# Designing a minibinder against methylmalonyl-CoA epimerase

The target, methylmalonyl-CoA epimerase from Virgibacillus: MQNLAHIAIAVKSIEKALPFYTDLLGIPLKYTEIIPSEAIKAAFLQLGEVSIELMEPINATSTIQRFIDKRGEGIHHIAFEVAKLEKQLTKLSEAGVRLVDKQPRPGASGSQVAFIHPSAANGVLLELCQHNHTTGN

The starting binder, 79 residues long: GVSEEEFEKQLGSDRALRLSYLLFDDEEDWEKFKKEYDKIMEELRKKAGEFKSIEELIAEFLKRHSKLLDKIFKEIANR

Predicted complex (target, then binder):
Amino acid sequence: MQNLAHIAIAVKSIEKALPFYTDLLGIPLKYTEIIPSEAIKAAFLQLGEVSIELMEPINATSTIQRFIDKRGEGIHHIAFEVAKLEKQLTKLSEAGVRLVDKQPRPGASGSQVAFIHPSAANGVLLELCQHNHTTGN
Amino acid sequence: GVSEEEFEKQLGSDRALRLSYLLFDDEEDWEKFKKEYDKIMEELRKKAGEFKSIEELIAEFLKRHSKLLDKIFKEIANR
């Protein structure tokens, strides 16, 4: 079964972006985290079973800073939760869908992830995520 | 030194590579970047034990990753 897992949004500042989500839309902040290998600070907002991930670049080495410079703030990618990621990737590959990742890769919280080439999704970068147990992250 | 397990935990997902995909308008340019990125990662894997900490290794990775992006976009701008 597949569900919406998260929507990742590039923002210039989590501090400036958060009040819209938390105070006006009532979407609670779950936590923030520094992710050094990507040079970002991330804020994870919980909308039901879906997470909204705000990504703020820490400095100019972040690809998210380059994304914002090129495209502005906005949605970076959308992630779907899948039950059997390897099976899903095999099905997509057999159907001729291009994959950014041909095999599952380690992701956050012990997950397995793979990115799908945006040509199959009308220009949207899609991520598929598998978690071992389920509800929440 | 940094162990193979620690390296793969922090950098092995290649998420920084994946997050860079949308910076490229041309698939050929992204494939060129990916090829050079893979070389950087191979070198850092081989030398992981020479770093004092995972933080130092990540800093070197970010430096090389950023310089590679600068190099490729400079080449693109000159076409």

The binder's second helix lies across a target surface that combines hydrophobic residues (Phe67, Phe115, Leu125) with acids (Glu38, Glu53, Asp101) and bases (Arg66, Lys70, Arg105). Its other three helices touch the margins. Every structure and outcome here comes from prediction, not experiment. Each round edits the template, the best design so far.

## Round 1: A16H + D25T

In the binder, Ala16 grazes target Ser37, Glu38 and Thr63, while Asp25 forms a salt bridge with target Lys70. Replacing them is expected to hurt. The histidine rests against target Glu38 and Thr63, but the threonine finds no steady partner, so the lost charge pair may outweigh the added packing.

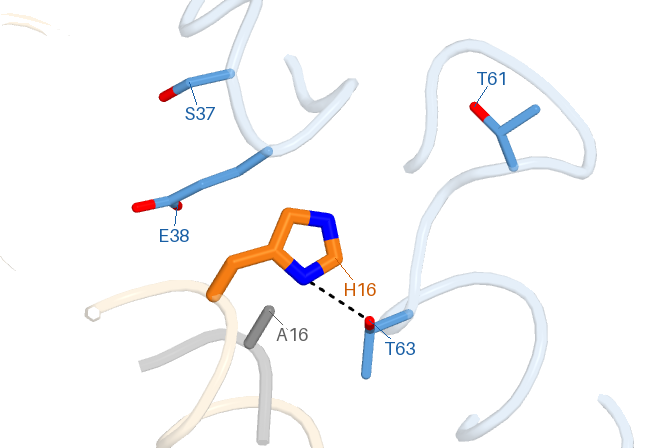
A16H near target Ser37, Glu38 and Thr63, with the old side chain gray, the new one orange and target residues blue. Dashes in these pictures mark polar contacts in a single prediction; a bond that most other predictions lack is treated as absent in the text.

## Round 2: Q10A + R18M

Binder Gln10 hydrogen-bonds to target Ser37 through its backbone. Binder Arg18 lies against target Phe115 and pairs with Asp101, but sits near the like-charged Arg105. These edits are expected to help, and both enter the template.

Alanine keeps the backbone bond, and methionine contacts target Val100 and Phe115. Target Arg105 gains a salt bridge to binder Asp38, and target Pro106 a backbone bond to binder Asp14. Relief of charge repulsion is a plausible cause, though neither edit is tested alone.

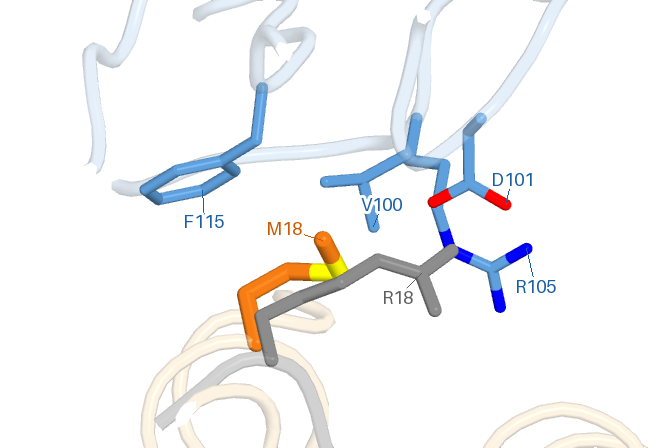
R18M among target Val100, Asp101, Arg105 and Phe115.

## Round 3: E31L + K34R

On the binder's third helix, Glu31 brushes target Val100 and Lys34 pairs with target Asp101. The edits are expected to make little difference, so the template stays. Leucine makes no lasting contact, while arginine keeps the salt bridge but lies near target Arg105. Swapping one base for another probably preserves the local balance.

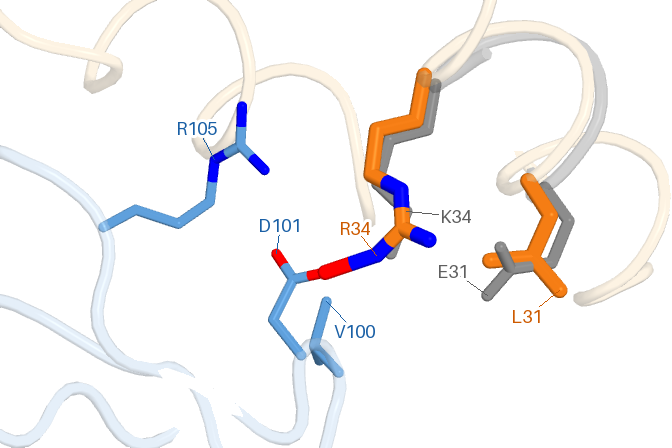
K34R and E31L beside target Val100, Asp101 and Arg105.

## Round 4: S20K + E27D

Binder Ser20 and Glu27 hydrogen-bond to target Thr63 and His117, respectively. Changing both is expected to hurt badly. No reliable pose emerges, leaving only conjecture: lysine may crowd a space suited to serine, or aspartate may fall short of its partner.

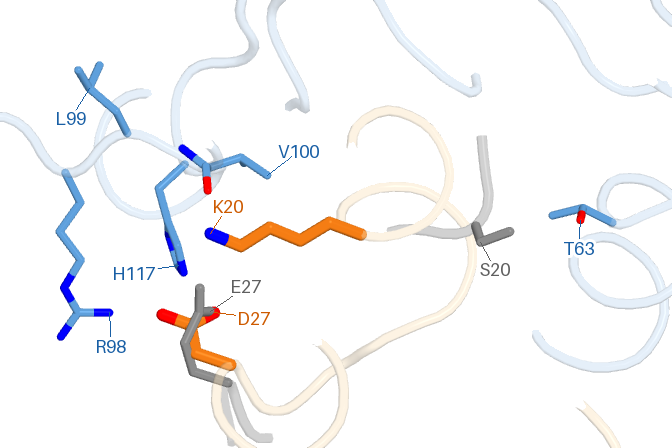
E27D and S20K laid onto the earlier pose, near target Thr63 and His117.

## Round 5: S13Y + A16G

Binder Ser13 sits against target Gly107, and Ala16 lightly meets target Ser37, Glu38 and Thr63. This pair is expected to hurt. Tyrosine extends to target Ala108, but the binder loses its bonds to target Pro106 and Thr63, along with the Asp38 bridge to target Arg105. The ring may displace the binder's loop, and glycine may loosen its helix.

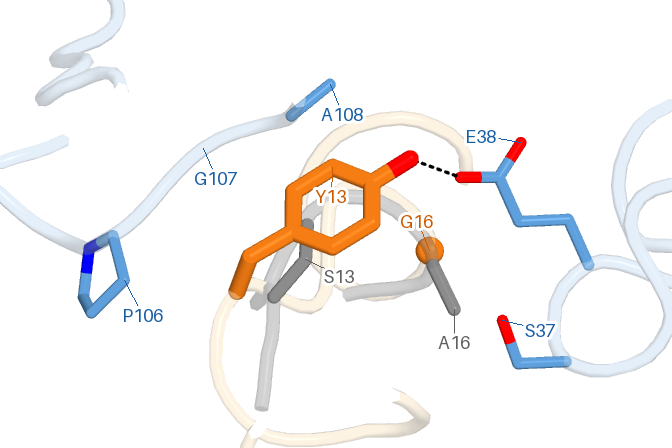
S13Y and A16G near target Glu38, Gly107 and Ala108.

## Round 6: G12W + E27N

Gly12, in the same binder loop, only skims target Pro106, while binder Glu27 bonds to target His117. Here the edits are expected to hurt severely. Tryptophan covers target Gly107 and Ala108, and asparagine bonds to target Arg98. However, binder Ser13 and Asp14 lose their hold on target Gly107 and Pro106, again suggesting that bulk disturbs this loop.

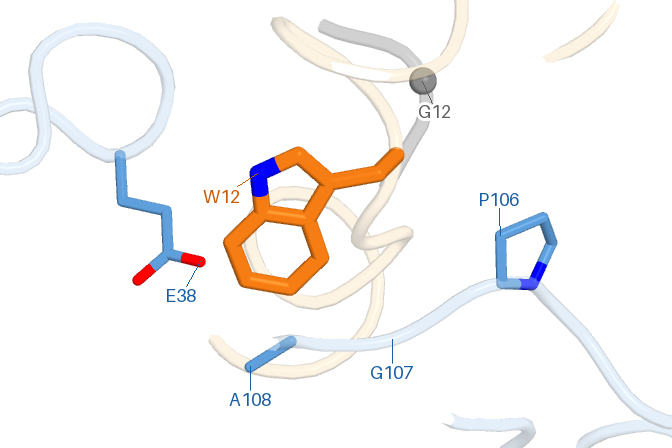
G12W beside target Pro106, Gly107 and Ala108.

## Round 7: L17Y + I58F

Binder Leu17 leans on target Arg105, and binder Ile58 on target Pro36. Making both aromatic is expected to hurt a great deal. Tyrosine adds a hydrogen bond to target Asp101 and phenylalanine reaches target Ser37, while binder Ala10 loses its bond to that serine. Crowding is possible, but the contacts do not explain so large a decline.

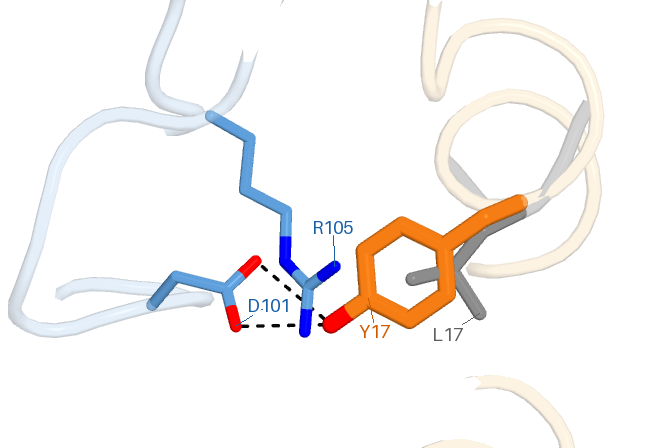
L17Y beside target Asp101 and Arg105.

## Round 8: S13D + R15Q

Binder Ser13 touches target Gly107, and binder Arg15 bridges to target Glu38 and Glu53. The substitutions are expected to hurt. Glutamine still meets target Glu38 but forms neither salt bridge, and aspartate puts a negative charge near that same acid. This patch appears to prefer a positive partner.

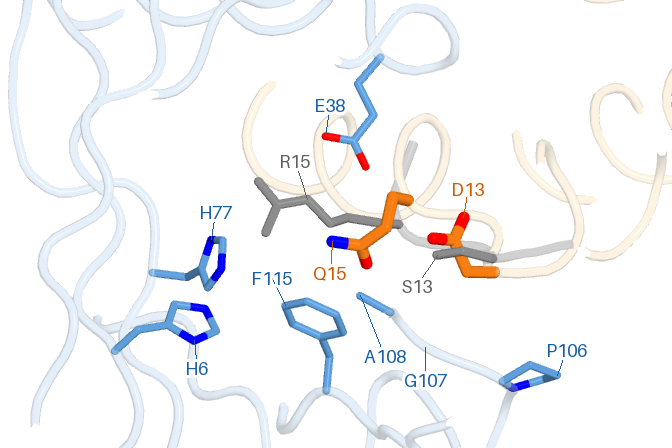
R15Q and S13D near target Glu38 and Gly107.

## Round 9: S66N + F73L

On the binder's fourth helix, Ser66 touches target Thr61 and hydrogen-bonds to target Arg66, whereas Phe73 has no steady partner. The exchange is expected to help, and both edits are carried forward. Asparagine hydrogen-bonds to target Thr61, and leucine just reaches target Arg66. The longer amide may suit this polar edge, although the leucine could also contribute.

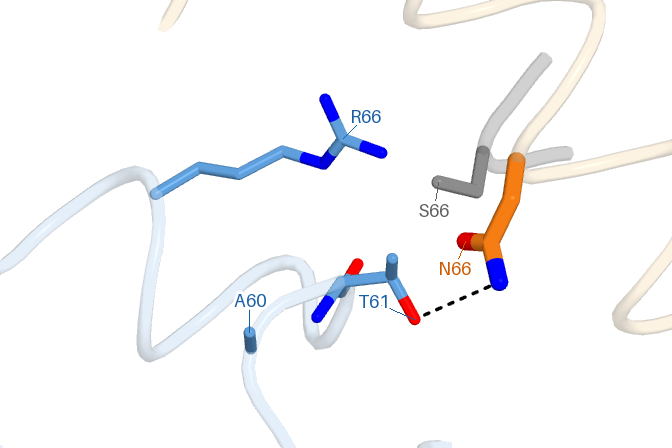
S66N near target Ala60, Thr61 and Arg66.

## Round 10: H65R + N66S

Binder His65 grazes target Thr63, and Asn66 bonds to target Thr61. Introducing arginine and restoring serine is expected to hurt. The arginine bonds to the backbone of target Thr61, while serine returns to target Arg66. Farther off, binder Leu19 leaves target Met55. The result fits a preference for asparagine, but the arginine confounds the comparison.

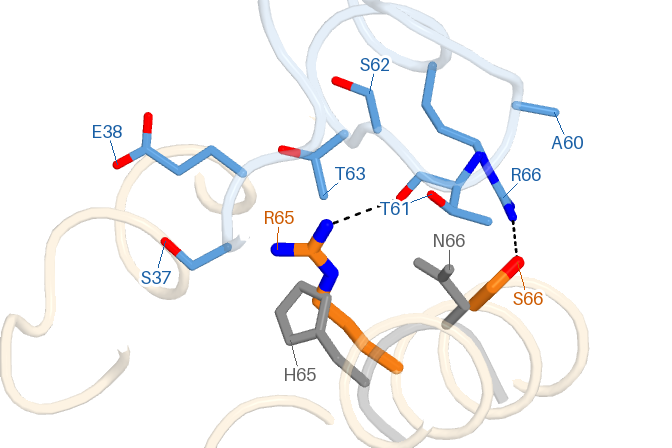
N66S and H65R near target Thr61, Thr63 and Arg66.

## Round 11: L11F + K34E

In the current template, Leu11 makes only glancing contact with target Ser37, as does Lys34 with target Val100, Asp101 and Arg105. Together the edits are expected to help, and they join the template.

Phenylalanine settles against target Ser37. Glutamate pairs with target Arg105, which loses its bridge to binder Asp38 but gains contact with binder Met18. Fuller packing and better charge matching are both reasonable explanations.

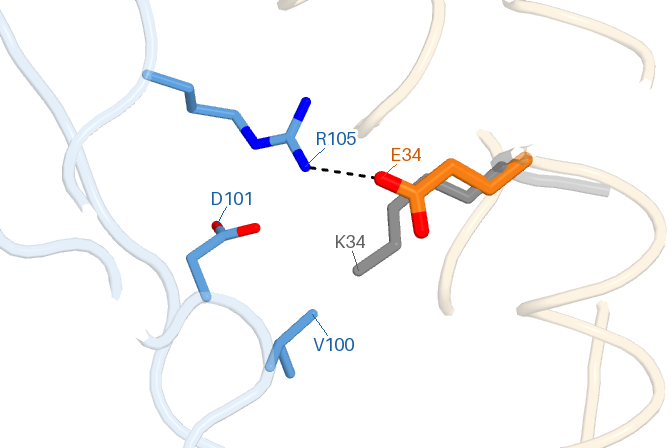
K34E beside target Val100, Asp101 and Arg105.

## Round 12: F24Y + D70N

Binder Phe24 is marginally in contact with target Lys70, and binder Asp70 pairs with target Arg66. These modest chemical changes are expected to hurt greatly. Tyrosine contacts target Arg71 and Pro118 and bonds to the backbone of His76, but binder Ser20 and Leu23 lose target Thr63 and Phe67. Asparagine reduces the salt bridge to a hydrogen bond. Both a shifted fit and the missing charge may matter.

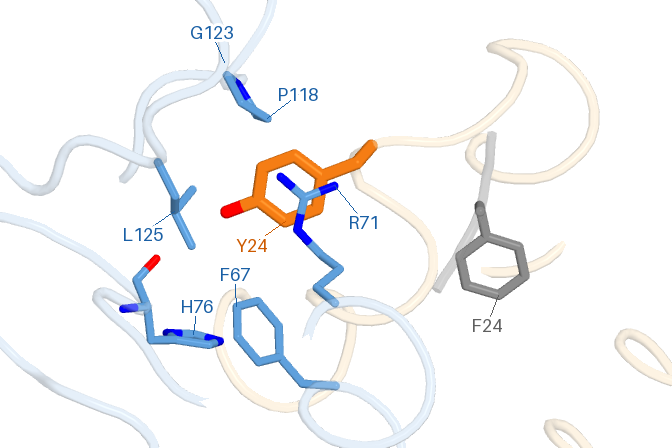
F24Y near target Arg71, His76 and Pro118, with the old binder laid onto the new pose.

## Round 13: L19I + L23F

Binder Leu19 contacts target Glu38 and Met55, and binder Leu23 contacts target Arg66 and Phe67. Their backbones bond to target His76 and Lys70, respectively. Reshaping them is expected to hurt sharply.

Isoleucine trades target Met55 for Thr63, Ile64 and His76. Phenylalanine spreads onto target Thr63 and Lys70, but the backbone bond to that lysine disappears, as does its salt bridge to binder Asp25. Shape seems to count for more than added contact.

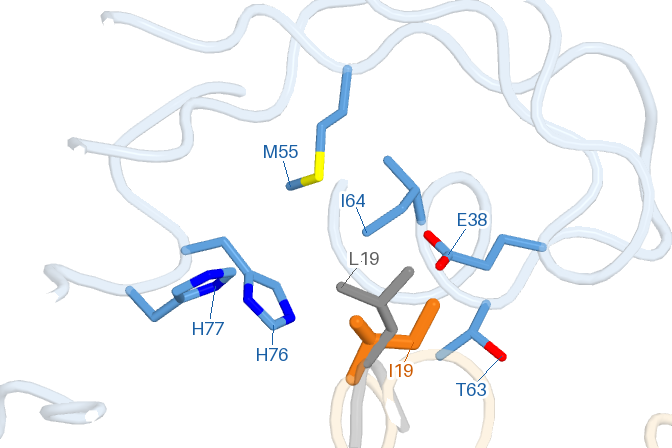
L19I among target Glu38, Met55, Thr63, Ile64 and His76.

## Round 14: D14R + F61Y

Binder Asp14 pairs with target Arg105 and shares a backbone bond with target Pro106, while binder Phe61 brushes target Ser37. The variant's edits are expected to hurt considerably. Arginine now faces a like charge and both bonds vanish, whereas tyrosine remains peripheral. The charge reversal is the likelier culprit.

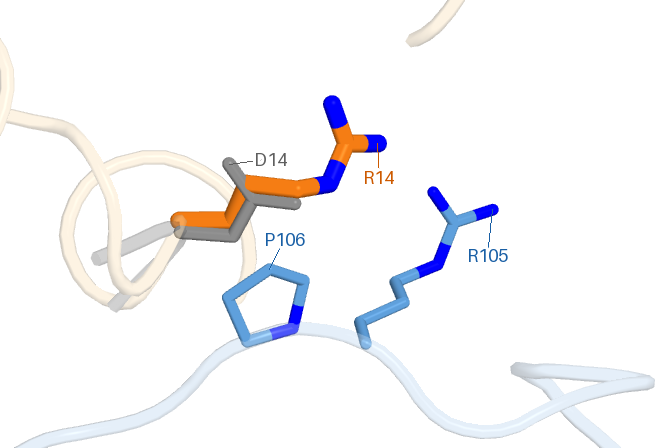
D14R beside target Arg105 and Pro106.

## Round 15: L19T + L23F

The same two binder leucines are edited, Leu19 against target Glu38 and Met55, and Leu23 against target Arg66 and Phe67. This combination, too, is expected to hurt badly. No dependable pose is found. Threonine may offer too little hydrophobic surface, though phenylalanine is common to both attempts and could account for either.

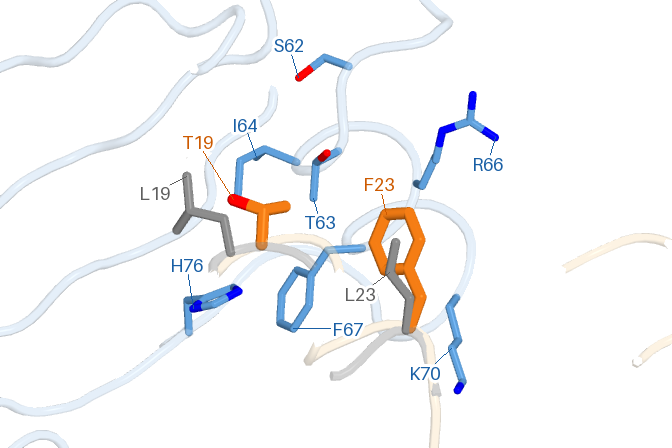
L19T and L23F laid onto the earlier pose, near target Thr63, Arg66, Phe67 and His76.

## Round 16: D14R + M18R

Binder Asp14 and Met18 both contact target Arg105, with Asp14 also holding target Pro106 and Met18 touching target Phe115. Two arginines here are expected to hurt. Binder Arg14 again meets a like charge, and Arg18 retains only target Phe115. Repulsion is a likely cause, but the decline is milder than in round 14, so Met18's own contribution remains uncertain.

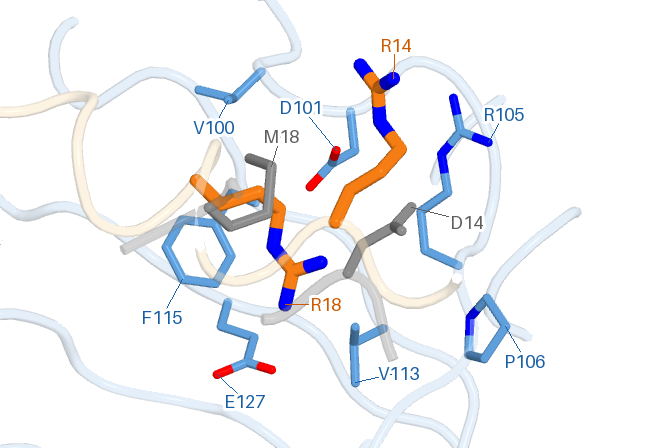
M18R and D14R near target Arg105, Pro106 and Phe115.

## Round 17: F24L + I58F

Binder Phe24 skims target Lys70, and binder Ile58 rests on target Pro36. Replacing both is expected to hurt severely. With no trustworthy pose, contacts offer no explanation. Both positions also figured in earlier steep declines, hinting that their shapes matter, perhaps to the binder's own fold.

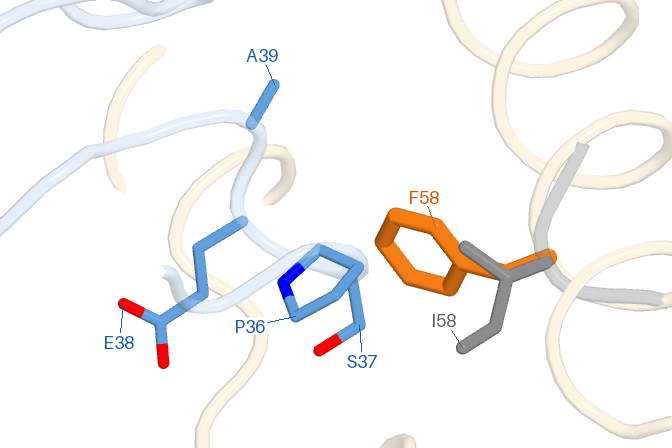
I58F laid onto the earlier pose, near target Pro36, Ser37 and Ala39.

## The final design

The best design is the template from round 11, carrying Q10A + L11F + R18M + K34E + S66N + F73L. It is predicted to bind far better than the start, with a confidently modelled interface.

Its sequence: GVSEEEFEKAFGSDRALMLSYLLFDDEEDWEKFEKEYDKIMEELRKKAGEFKSIEELIAEFLKRHNKLLDKILKEIANR

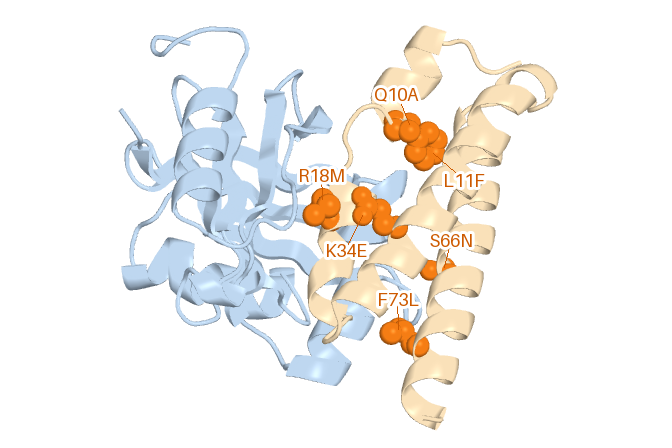
The final complex, with the target pale blue, the binder pale orange and side chains that differ from the start as orange spheres.

## What the target wants

The predictions favor a hydrophobic face on the binder's second helix: Met18 on target Phe115, Leu19 on Met55, Tyr21 on Pro118, Leu22 on Phe67 and Leu125, and Leu23 on Phe67. Around it they favor complementary charges, with binder Asp14 and Glu34 facing target Arg105, Arg15 facing Glu38 and Glu53, Asp25 facing Lys70, and Asp70 facing Arg66. Neutral polar side chains, binder Ser20 and Asn66, suit target Thr63 and Thr61. At the rim, binder Phe11 and Ile58 cover target Ser37 and Pro36.

The predictions disfavor bulk at binder positions 12 and 13, arginine at 14, phenylalanine at 23 or 58, replacement of Phe24 or Glu27, and removal of the flanking salt bridges. Because every edit comes in a pair, these preferences are inferences. Across the rounds, new contacts seldom compensate for disturbing well-matched ones.